Engineer: The target is a glyoxalase-like domain-containing protein from Actinomycetes, possibly a single domain of it: MATRLVQVNMKARNDSALGRFWAEALGWGMDSEGPGVTNLEPVGFTYPDPAAVCIDIIARPEAKTVKNRVHLDLATTSTAHQAELVARLRKLGATLADVGQGDVPWRVMADPEGNEFCLLAPR

The starting nanobody, numbered sequentially along the chain, is: EVQLVESGGGLVQAGGSLRLFCAASGFTVNYLIQAWLRQAPGKRREWVALIYKDGVISYADSVKDRFTISRDNAKNTVSLQMNSLKPEDTAIYFCARWLTYRDALWGQGTQVTVSS

The predicted pose of the binder on its target:
Amino acid sequence: MATRLVQVNMKARNDSALGRFWAEALGWGMDSEGPGVTNLEPVGFTYPDPAAVCIDIIARPEAKTVKNRVHLDLATTSTAHQAELVARLRKLGATLADVGQGDVPWRVMADPEGNEFCLLAPR
Amino acid sequence: EVQLVESGGGLVQAGGSLRLFCAASGFTVNYLIQAWLRQAPGKRREWVALIYKDGVISYADSVKDRFTISRDNAKNTVSLQMNSLKPEDTAIYFCARWLTYRDALWGQGTQVTVSS
Repeated sequence: MATRLVQVNMKARNDSALGRFWAEALGWGMDSEGPGVTNLEPVGFTYPDPAAVCIDIIARPEAKTVKNRVHLDLATTSTAHQAELVARLRKLGATLADVGQGDVPWRVMADPEGNEFCLLAPR
Repeated sequence: EVQLVESGGGLVQAGGSLRLFCAASGFTVNYLIQAWLRQAPGKRREWVALIYKDGVISYADSVKDRFTISRDNAKNTVSLQMNSLKPEDTAIYFCARWLTYRDALWGQGTQVTVSS
């Protein structure tokens, strides 16, 4: 019997704002009934879900000062989906990261809290 | 020291073929993302062919069915077979590799010129 990843916790200065961002990025539901905690879950999720992972975002006052040691990679379903999502996430405060790559099919981005992630092209 | 060195560029007539080679040193090419990209005069550098970590291959629409990327783990090389070349394929061709979609390493480039 293998261990399972069931939840990832992220820290944010504004947990609800980052929660809205990641809910949009993942197409997930958002719940924020506790002070300083925002919960993100896929549709139909029951914790702990046998086949799915969820995200909690925990309010903390500290700013990010160094690159994250953990980096999320998000798959997309089409080139149109990827392009539309990049545009929507930038309106929500994401930035594109320059990794010296030229025009590659994936996008390296940072969320509004400065957390680096990748938005992958469909394979 | 880690390094990528391209070779095989040159002048070729439209409709012709050319094979580019990328030799890796200081690391092995297996289990990494390797790619060929190109930069035409006045254009941004653009990817043309990729091999992902698990061996899945992707091509840009502009070269699909004409270019073939391959990896030779024994020789520690990546190659690009270019067939049915067009004048718009004229560019400096670069090989590259990434660790986890970041940490790019680039070769110096090799010129391909396709005459009409």

Analyst: Every structure and effect here is computed by prediction, not measured.

Engineer: Do the binder substitutions isoleucine 33 to tyrosine, tyrosine 52 to isoleucine and tryptophan 98 to histidine together reduce predicted affinity?

Analyst: Yes, they reduce it. In the starting design, our reference, Ile33 grazes target Trp106, Tyr52 rests against target Arg123, and Trp98 covers target Gln101, Val104 and Trp106. The variant has no reliable pose, and I can't single out one cause.

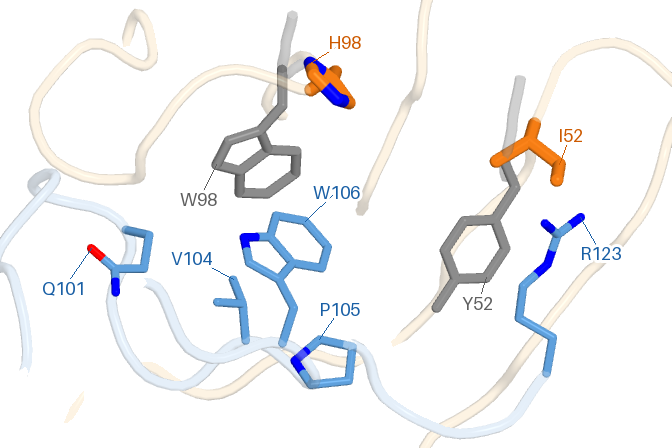
Tryptophan 98 to histidine and tyrosine 52 to isoleucine, overlaid on the earlier pose near target Gln101, Trp106 and Arg123, with old side chains gray, new ones orange and target residues blue. These views use one predicted model apiece and draw its polar contacts as dashes; the discussion ignores those that don't recur across predictions.

Engineer: Suppose the reference acquires tyrosine 52 to arginine, tryptophan 98 to leucine and alanine 104 to leucine. Which way does binding move?

Analyst: Downward, the prediction says, with no dependable placement. Binder Ala104 has no steady contact to lose, but two aromatic contacts go, and Arg52 might repel target Arg123.

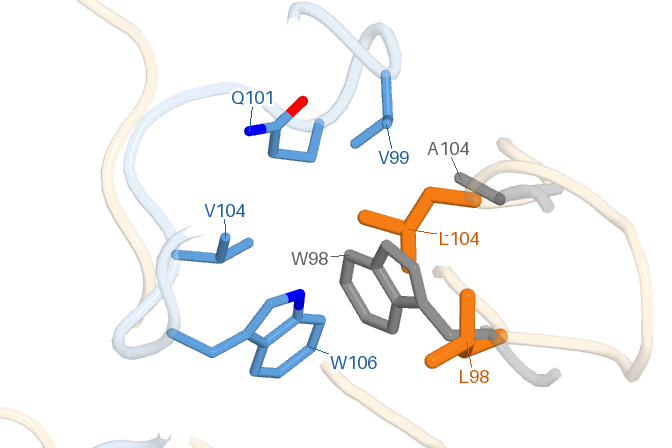
Tryptophan 98 to leucine and alanine 104 to leucine, overlaid on the earlier pose near target Val99, Gln101, Val104 and Trp106.

Engineer: My colleague expects poorer binding from leucine 50 to isoleucine, aspartate 54 to asparagine and tyrosine 101 to phenylalanine. Do you agree?

Analyst: Yes, predicted binding is poorer. In the reference, Leu50 lies against target Pro105 and Trp106, Asp54 forms a salt bridge with target Arg123, and Tyr101 contacts target Asp73, Trp106 and Leu120. These substitutions look conservative, yet removing a charge and a hydroxyl while reshaping Leu50 leaves the pose uncertain.

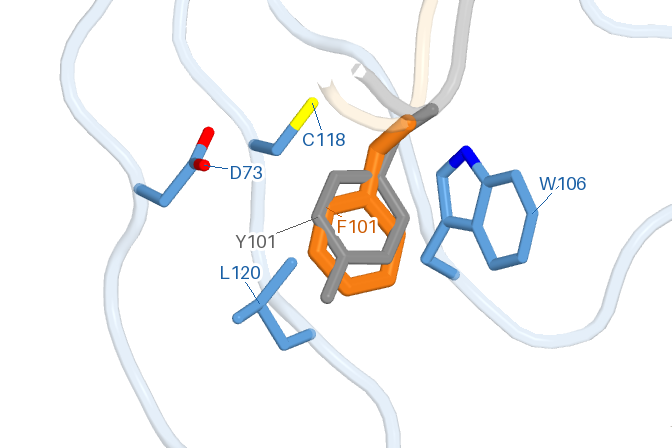
Tyrosine 101 to phenylalanine, beside target Asp73, Trp106, Cys118 and Leu120.

Engineer: Before I order valine 56 to phenylalanine, arginine 102 to alanine and alanine 104 to valine, do they hurt binding?

Analyst: No, they are predicted to help, and this design becomes the reference. Phe56, in CDR2, lies against target Arg123 as valine did, and a ring may suit that flat, charged group better. In CDR3, Ala102 gives up arginine's hydrogen bond to target His71 but still touches target Val108. Binder Val104 now brushes target Val99, Gly100 and Gln101. The credit belongs to the set.

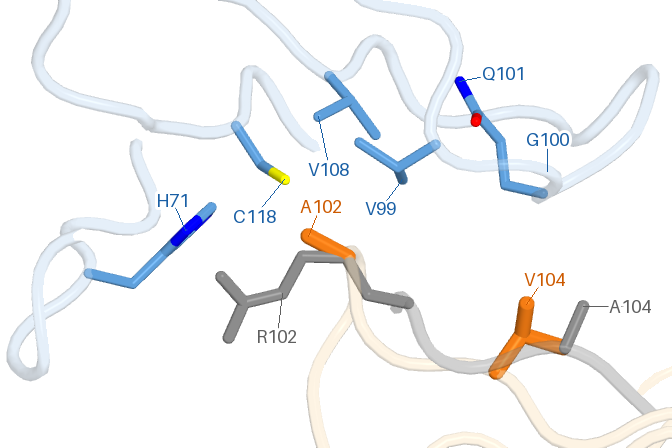
Arginine 102 to alanine and alanine 104 to valine, near target His71, Val99, Gly100, Gln101 and Val108.

Engineer: Is complex formation favoured or disfavoured by alanine 102 to methionine?

Analyst: Neither, as modelled, so alanine stays. Methionine trades target Val108 for His71 and Val99. Elsewhere, binder Trp98 gains a hydrogen bond to the target Gln101 backbone, while binder Arg45 loses one to target Asp103. The exchanges seem to cancel.

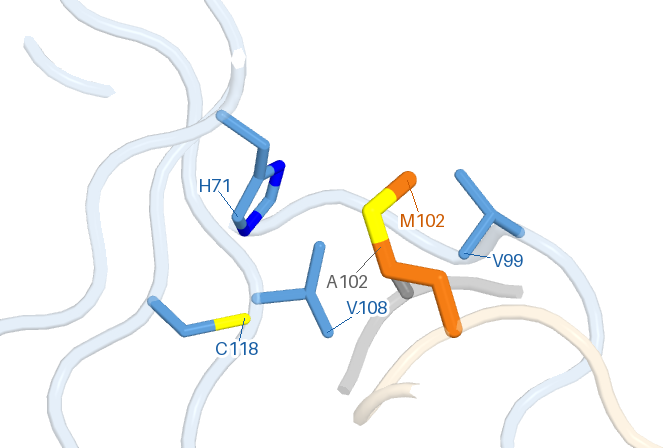
Alanine 102 to methionine, among target His71, Val99, Val108 and Cys118.

Engineer: With tyrosine 52 to alanine, aspartate 54 to leucine and tyrosine 101 to phenylalanine, is the complex more or less stable?

Analyst: Much less stable in the prediction, with no credible pose. Binder Tyr52 touches the target only lightly in this reference, but the design also removes the salt bridge to target Arg123 and the hydroxyl of binder Tyr101. Their shares can't be separated.

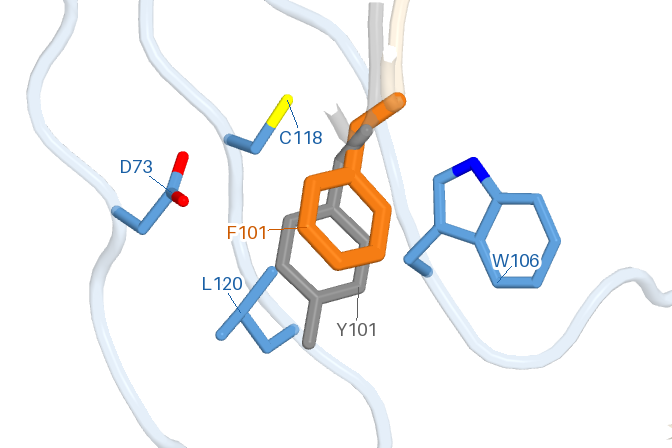
Tyrosine 101 to phenylalanine, with target Asp73, Trp106, Cys118 and Leu120.

Engineer: Does isoleucine 33 to glutamate reduce the expected affinity?

Analyst: Yes, sharply. Ile33, in CDR1, only skims target Trp106, yet with glutamate no convincing complex emerges. I infer that a charge is costly beside that hydrophobic ring.

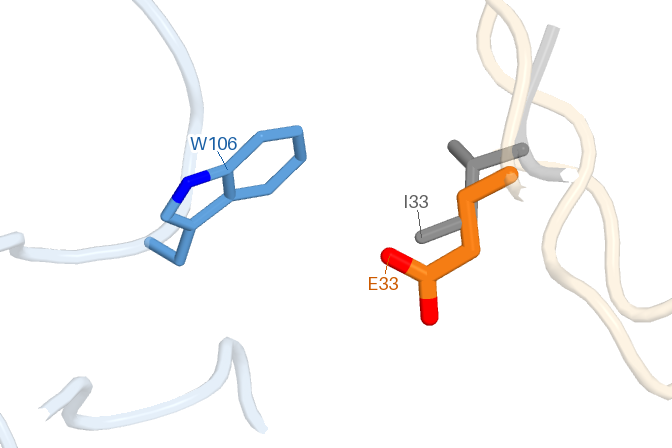
Isoleucine 33 to glutamate, next to target Trp106.

Engineer: If the reference takes aspartate 54 to glutamine, where does binding go?

Analyst: Far downward, most likely, and the pose becomes unreliable. Glutamine is polar but neutral, so it cannot replace aspartate's salt bridge to target Arg123. This lone substitution suggests the charge matters, which fits the designs carrying asparagine or leucine there.

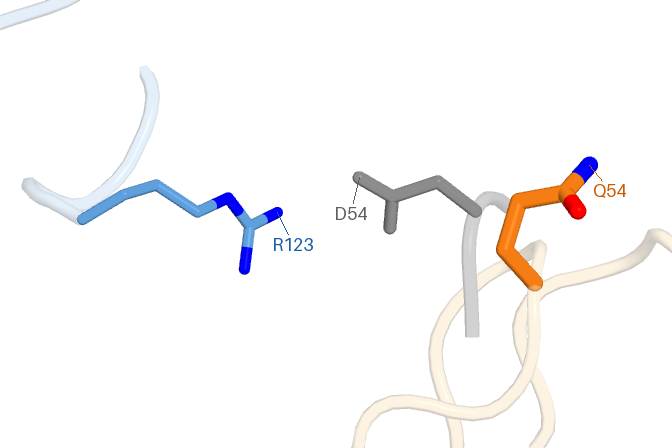
Aspartate 54 to glutamine, next to target Arg123.

Engineer: Is my colleague justified in thinking that tryptophan 98 to tyrosine binds more poorly?

Analyst: No, it is predicted to bind more strongly and becomes the reference. Tyr98, in CDR3, keeps tryptophan's contacts with target Val104 and Trp106, and also packs against target Gln101 and hydrogen-bonds to its backbone. A smaller ring with a polar tip apparently fits this loop better.

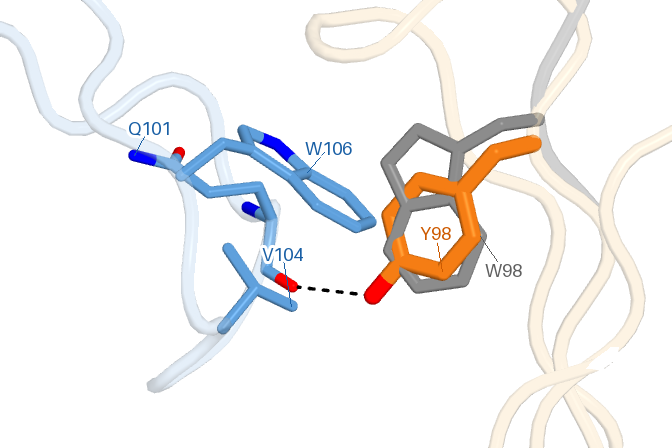
Tryptophan 98 to tyrosine, against target Gln101, Val104 and Trp106.

Engineer: Before tyrosine 101 to lysine goes on the order sheet, does it hurt?

Analyst: Yes, computed binding suffers. Lysine keeps the backbone hydrogen bond to target Trp106, still touches Trp106 and Leu120, and gains a salt bridge with target Asp73. But it loses target Cys118, and the new charge pair probably cannot repay the ring's broad packing.

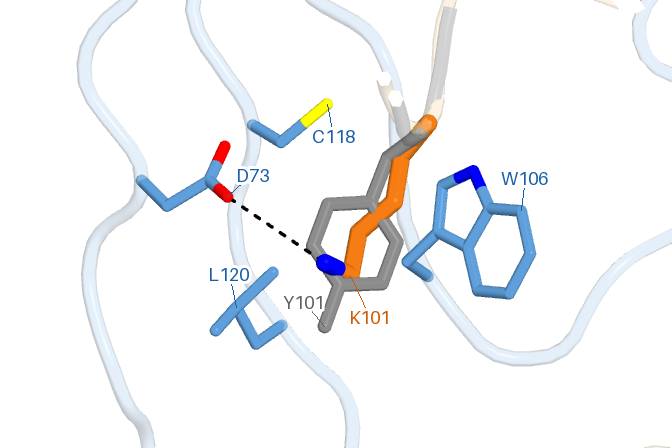
Tyrosine 101 to lysine, among target Asp73, Trp106, Cys118 and Leu120.

Engineer: Does the binder's valine 104 to tyrosine favour or disfavour the complex?

Analyst: It disfavours it in the prediction. Valine just grazes target Gly100 and Gln101, whereas tyrosine lies along target Val99 through Gln101 and hydrogen-bonds to that backbone. Binder Arg44 also gains a salt bridge with target Asp98. However, the binder's framework Trp106 loses its hydrogen bond to target Gly100. That loss may matter, but the contacts don't clearly explain the decline.

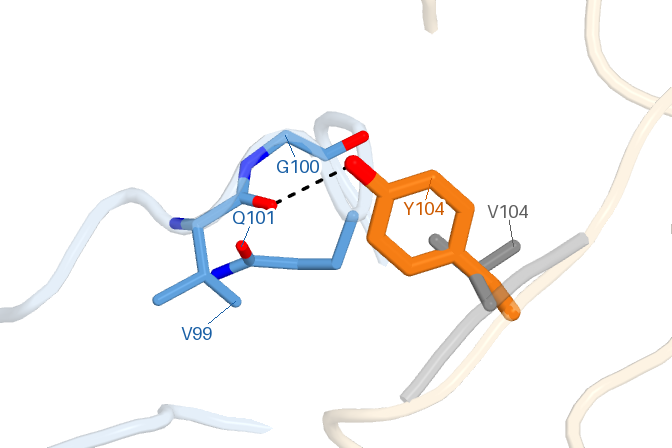
Valine 104 to tyrosine, along target Val99, Gly100 and Gln101.

Engineer: Would valine 29 to phenylalanine make the complex more or less stable?

Analyst: More stable, as modelled, so this is the new reference. Neither side chain at this CDR1 position steadily touches the target. Binder Ile33 now packs against target Trp106, while binder Trp106 loses its contact with target Gln101. The effect is presumably indirect, perhaps through the shape of CDR1.

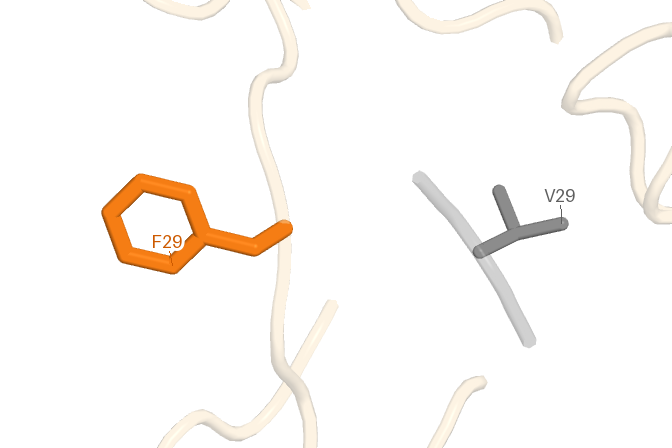
Valine 29 to phenylalanine, with the old binder overlaid on the new pose and no target residue near enough to draw.

Engineer: Does tyrosine 31 to phenylalanine lower predicted affinity?

Analyst: No, it stays about level, and we keep tyrosine. Neither ring at this CDR1 position makes a lasting target contact, so the hydroxyl seems dispensable.

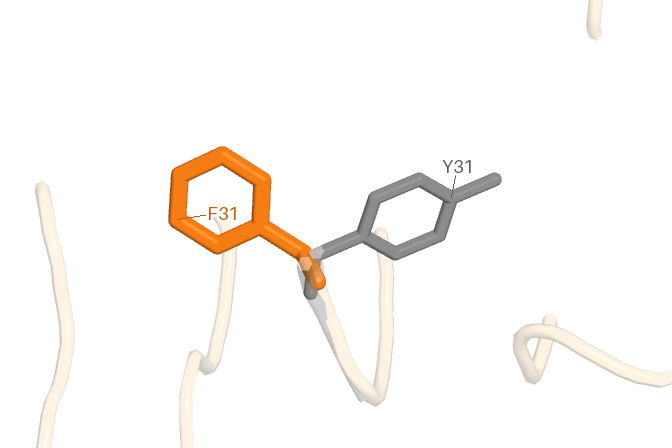
Tyrosine 31 to phenylalanine, with no target residue near enough to draw.

Engineer: Imagine the reference with tyrosine 52 to arginine, tyrosine 98 to leucine and tyrosine 101 to phenylalanine. Which way does binding move?

Analyst: Steeply downward, the prediction indicates, with no trustworthy pose. Arg52 would bring a like charge near target Arg123, Leu98 lacks the ring and hydroxyl that meet target Gln101, and Phe101 lacks a hydroxyl too. Any of these could contribute.

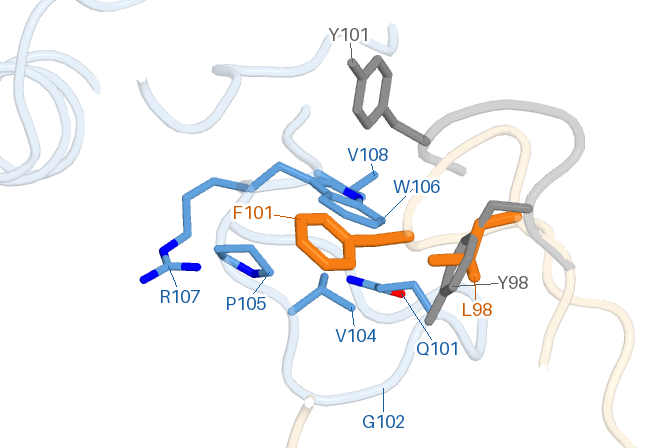
Tyrosine 101 to phenylalanine and tyrosine 98 to leucine, overlaid on the earlier pose near target Gln101, Val104, Trp106 and Val108.

Engineer: My colleague suspects isoleucine 57 to leucine weakens binding. What's your opinion?

Analyst: Predicted binding is comparable, so the reference stands. Neither residue at this CDR2 position engages the target consistently, and they are similar in size and hydrophobicity.

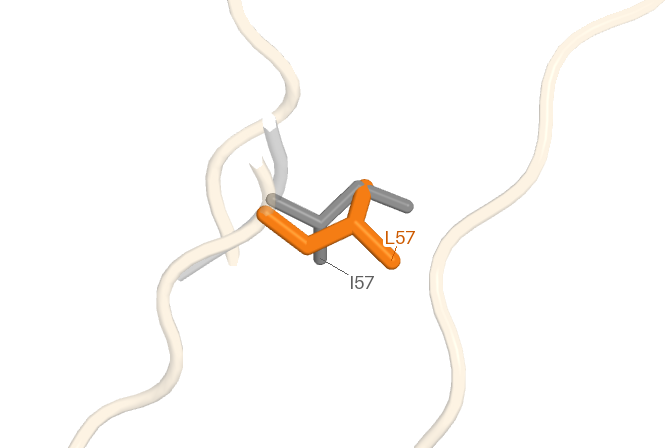
Isoleucine 57 to leucine, with no target residue near enough to draw.

Engineer: Before I order tyrosine 98 to arginine, does it hurt binding?

Analyst: Yes, badly, according to the prediction. Arginine forms a salt bridge with target Asp73 and touches target Trp106 and Cys118, but abandons target Gln101 and Val104, including the hydrogen bond. As with Lys101, reaching Asp73 seems a poor trade for aromatic packing.

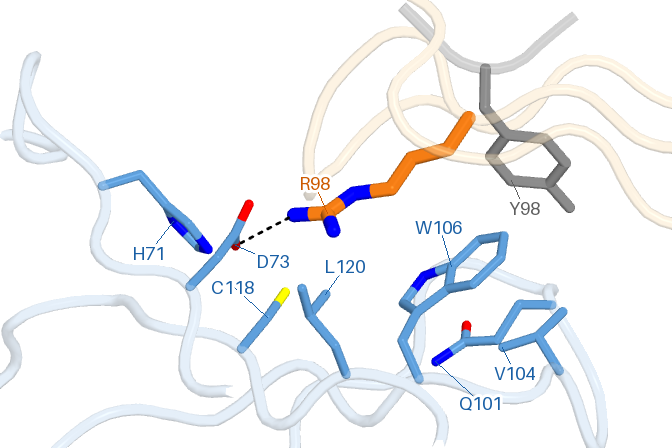
Tyrosine 98 to arginine, among target Asp73, Gln101, Val104, Trp106 and Cys118.

Engineer: Which design is best overall?

Analyst: The one carrying Phe29, Phe56, Tyr98, Ala102 and Val104. Its predicted binding is far better than the start's, with moderate confidence in the interface: EVQLVESGGGLVQAGGSLRLFCAASGFTFNYLIQAWLRQAPGKRREWVALIYKDGFISYADSVKDRFTISRDNAKNTVSLQMNSLKPEDTAIYFCARYLTYADVLWGQGTQVTVSS

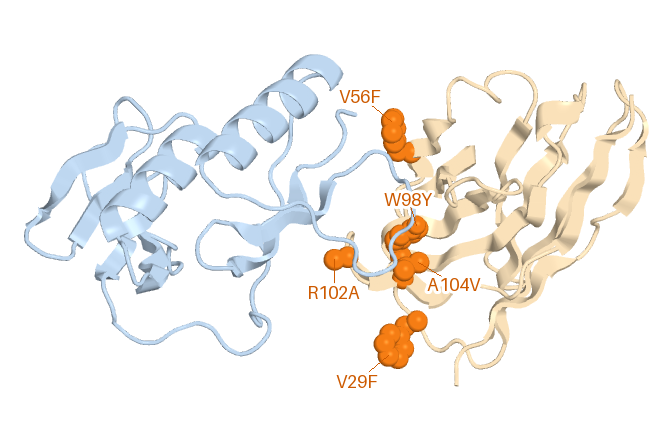
The whole final complex, with the target pale blue, the binder pale orange and side chains that differ from the start as orange spheres.

Engineer: What does this target want from a binder?

Analyst: The predictions favour tyrosines at binder positions 98 and 101 around target Trp106, with hydrophobic Ile33 alongside. They favour negatively charged Asp54 against target Arg123, flanked by Tyr52 and Phe56. In the framework, Arg45 and Trp47 make backbone hydrogen bonds to target Asp103, and Arg44 adds a salt bridge to it, though substitutions there are untested. Binder position 102 accepts alanine or methionine, 104 prefers valine to tyrosine, and phenylalanine at 29 seems to help indirectly.

The predictions argue against glutamate at 33, neutralising 54, or trading either CDR3 tyrosine for a positive residue, even one that reaches target Asp73. Every design with Phe101 or a replacement at 52 also fares worse, but always alongside other substitutions, so those cautions are less certain.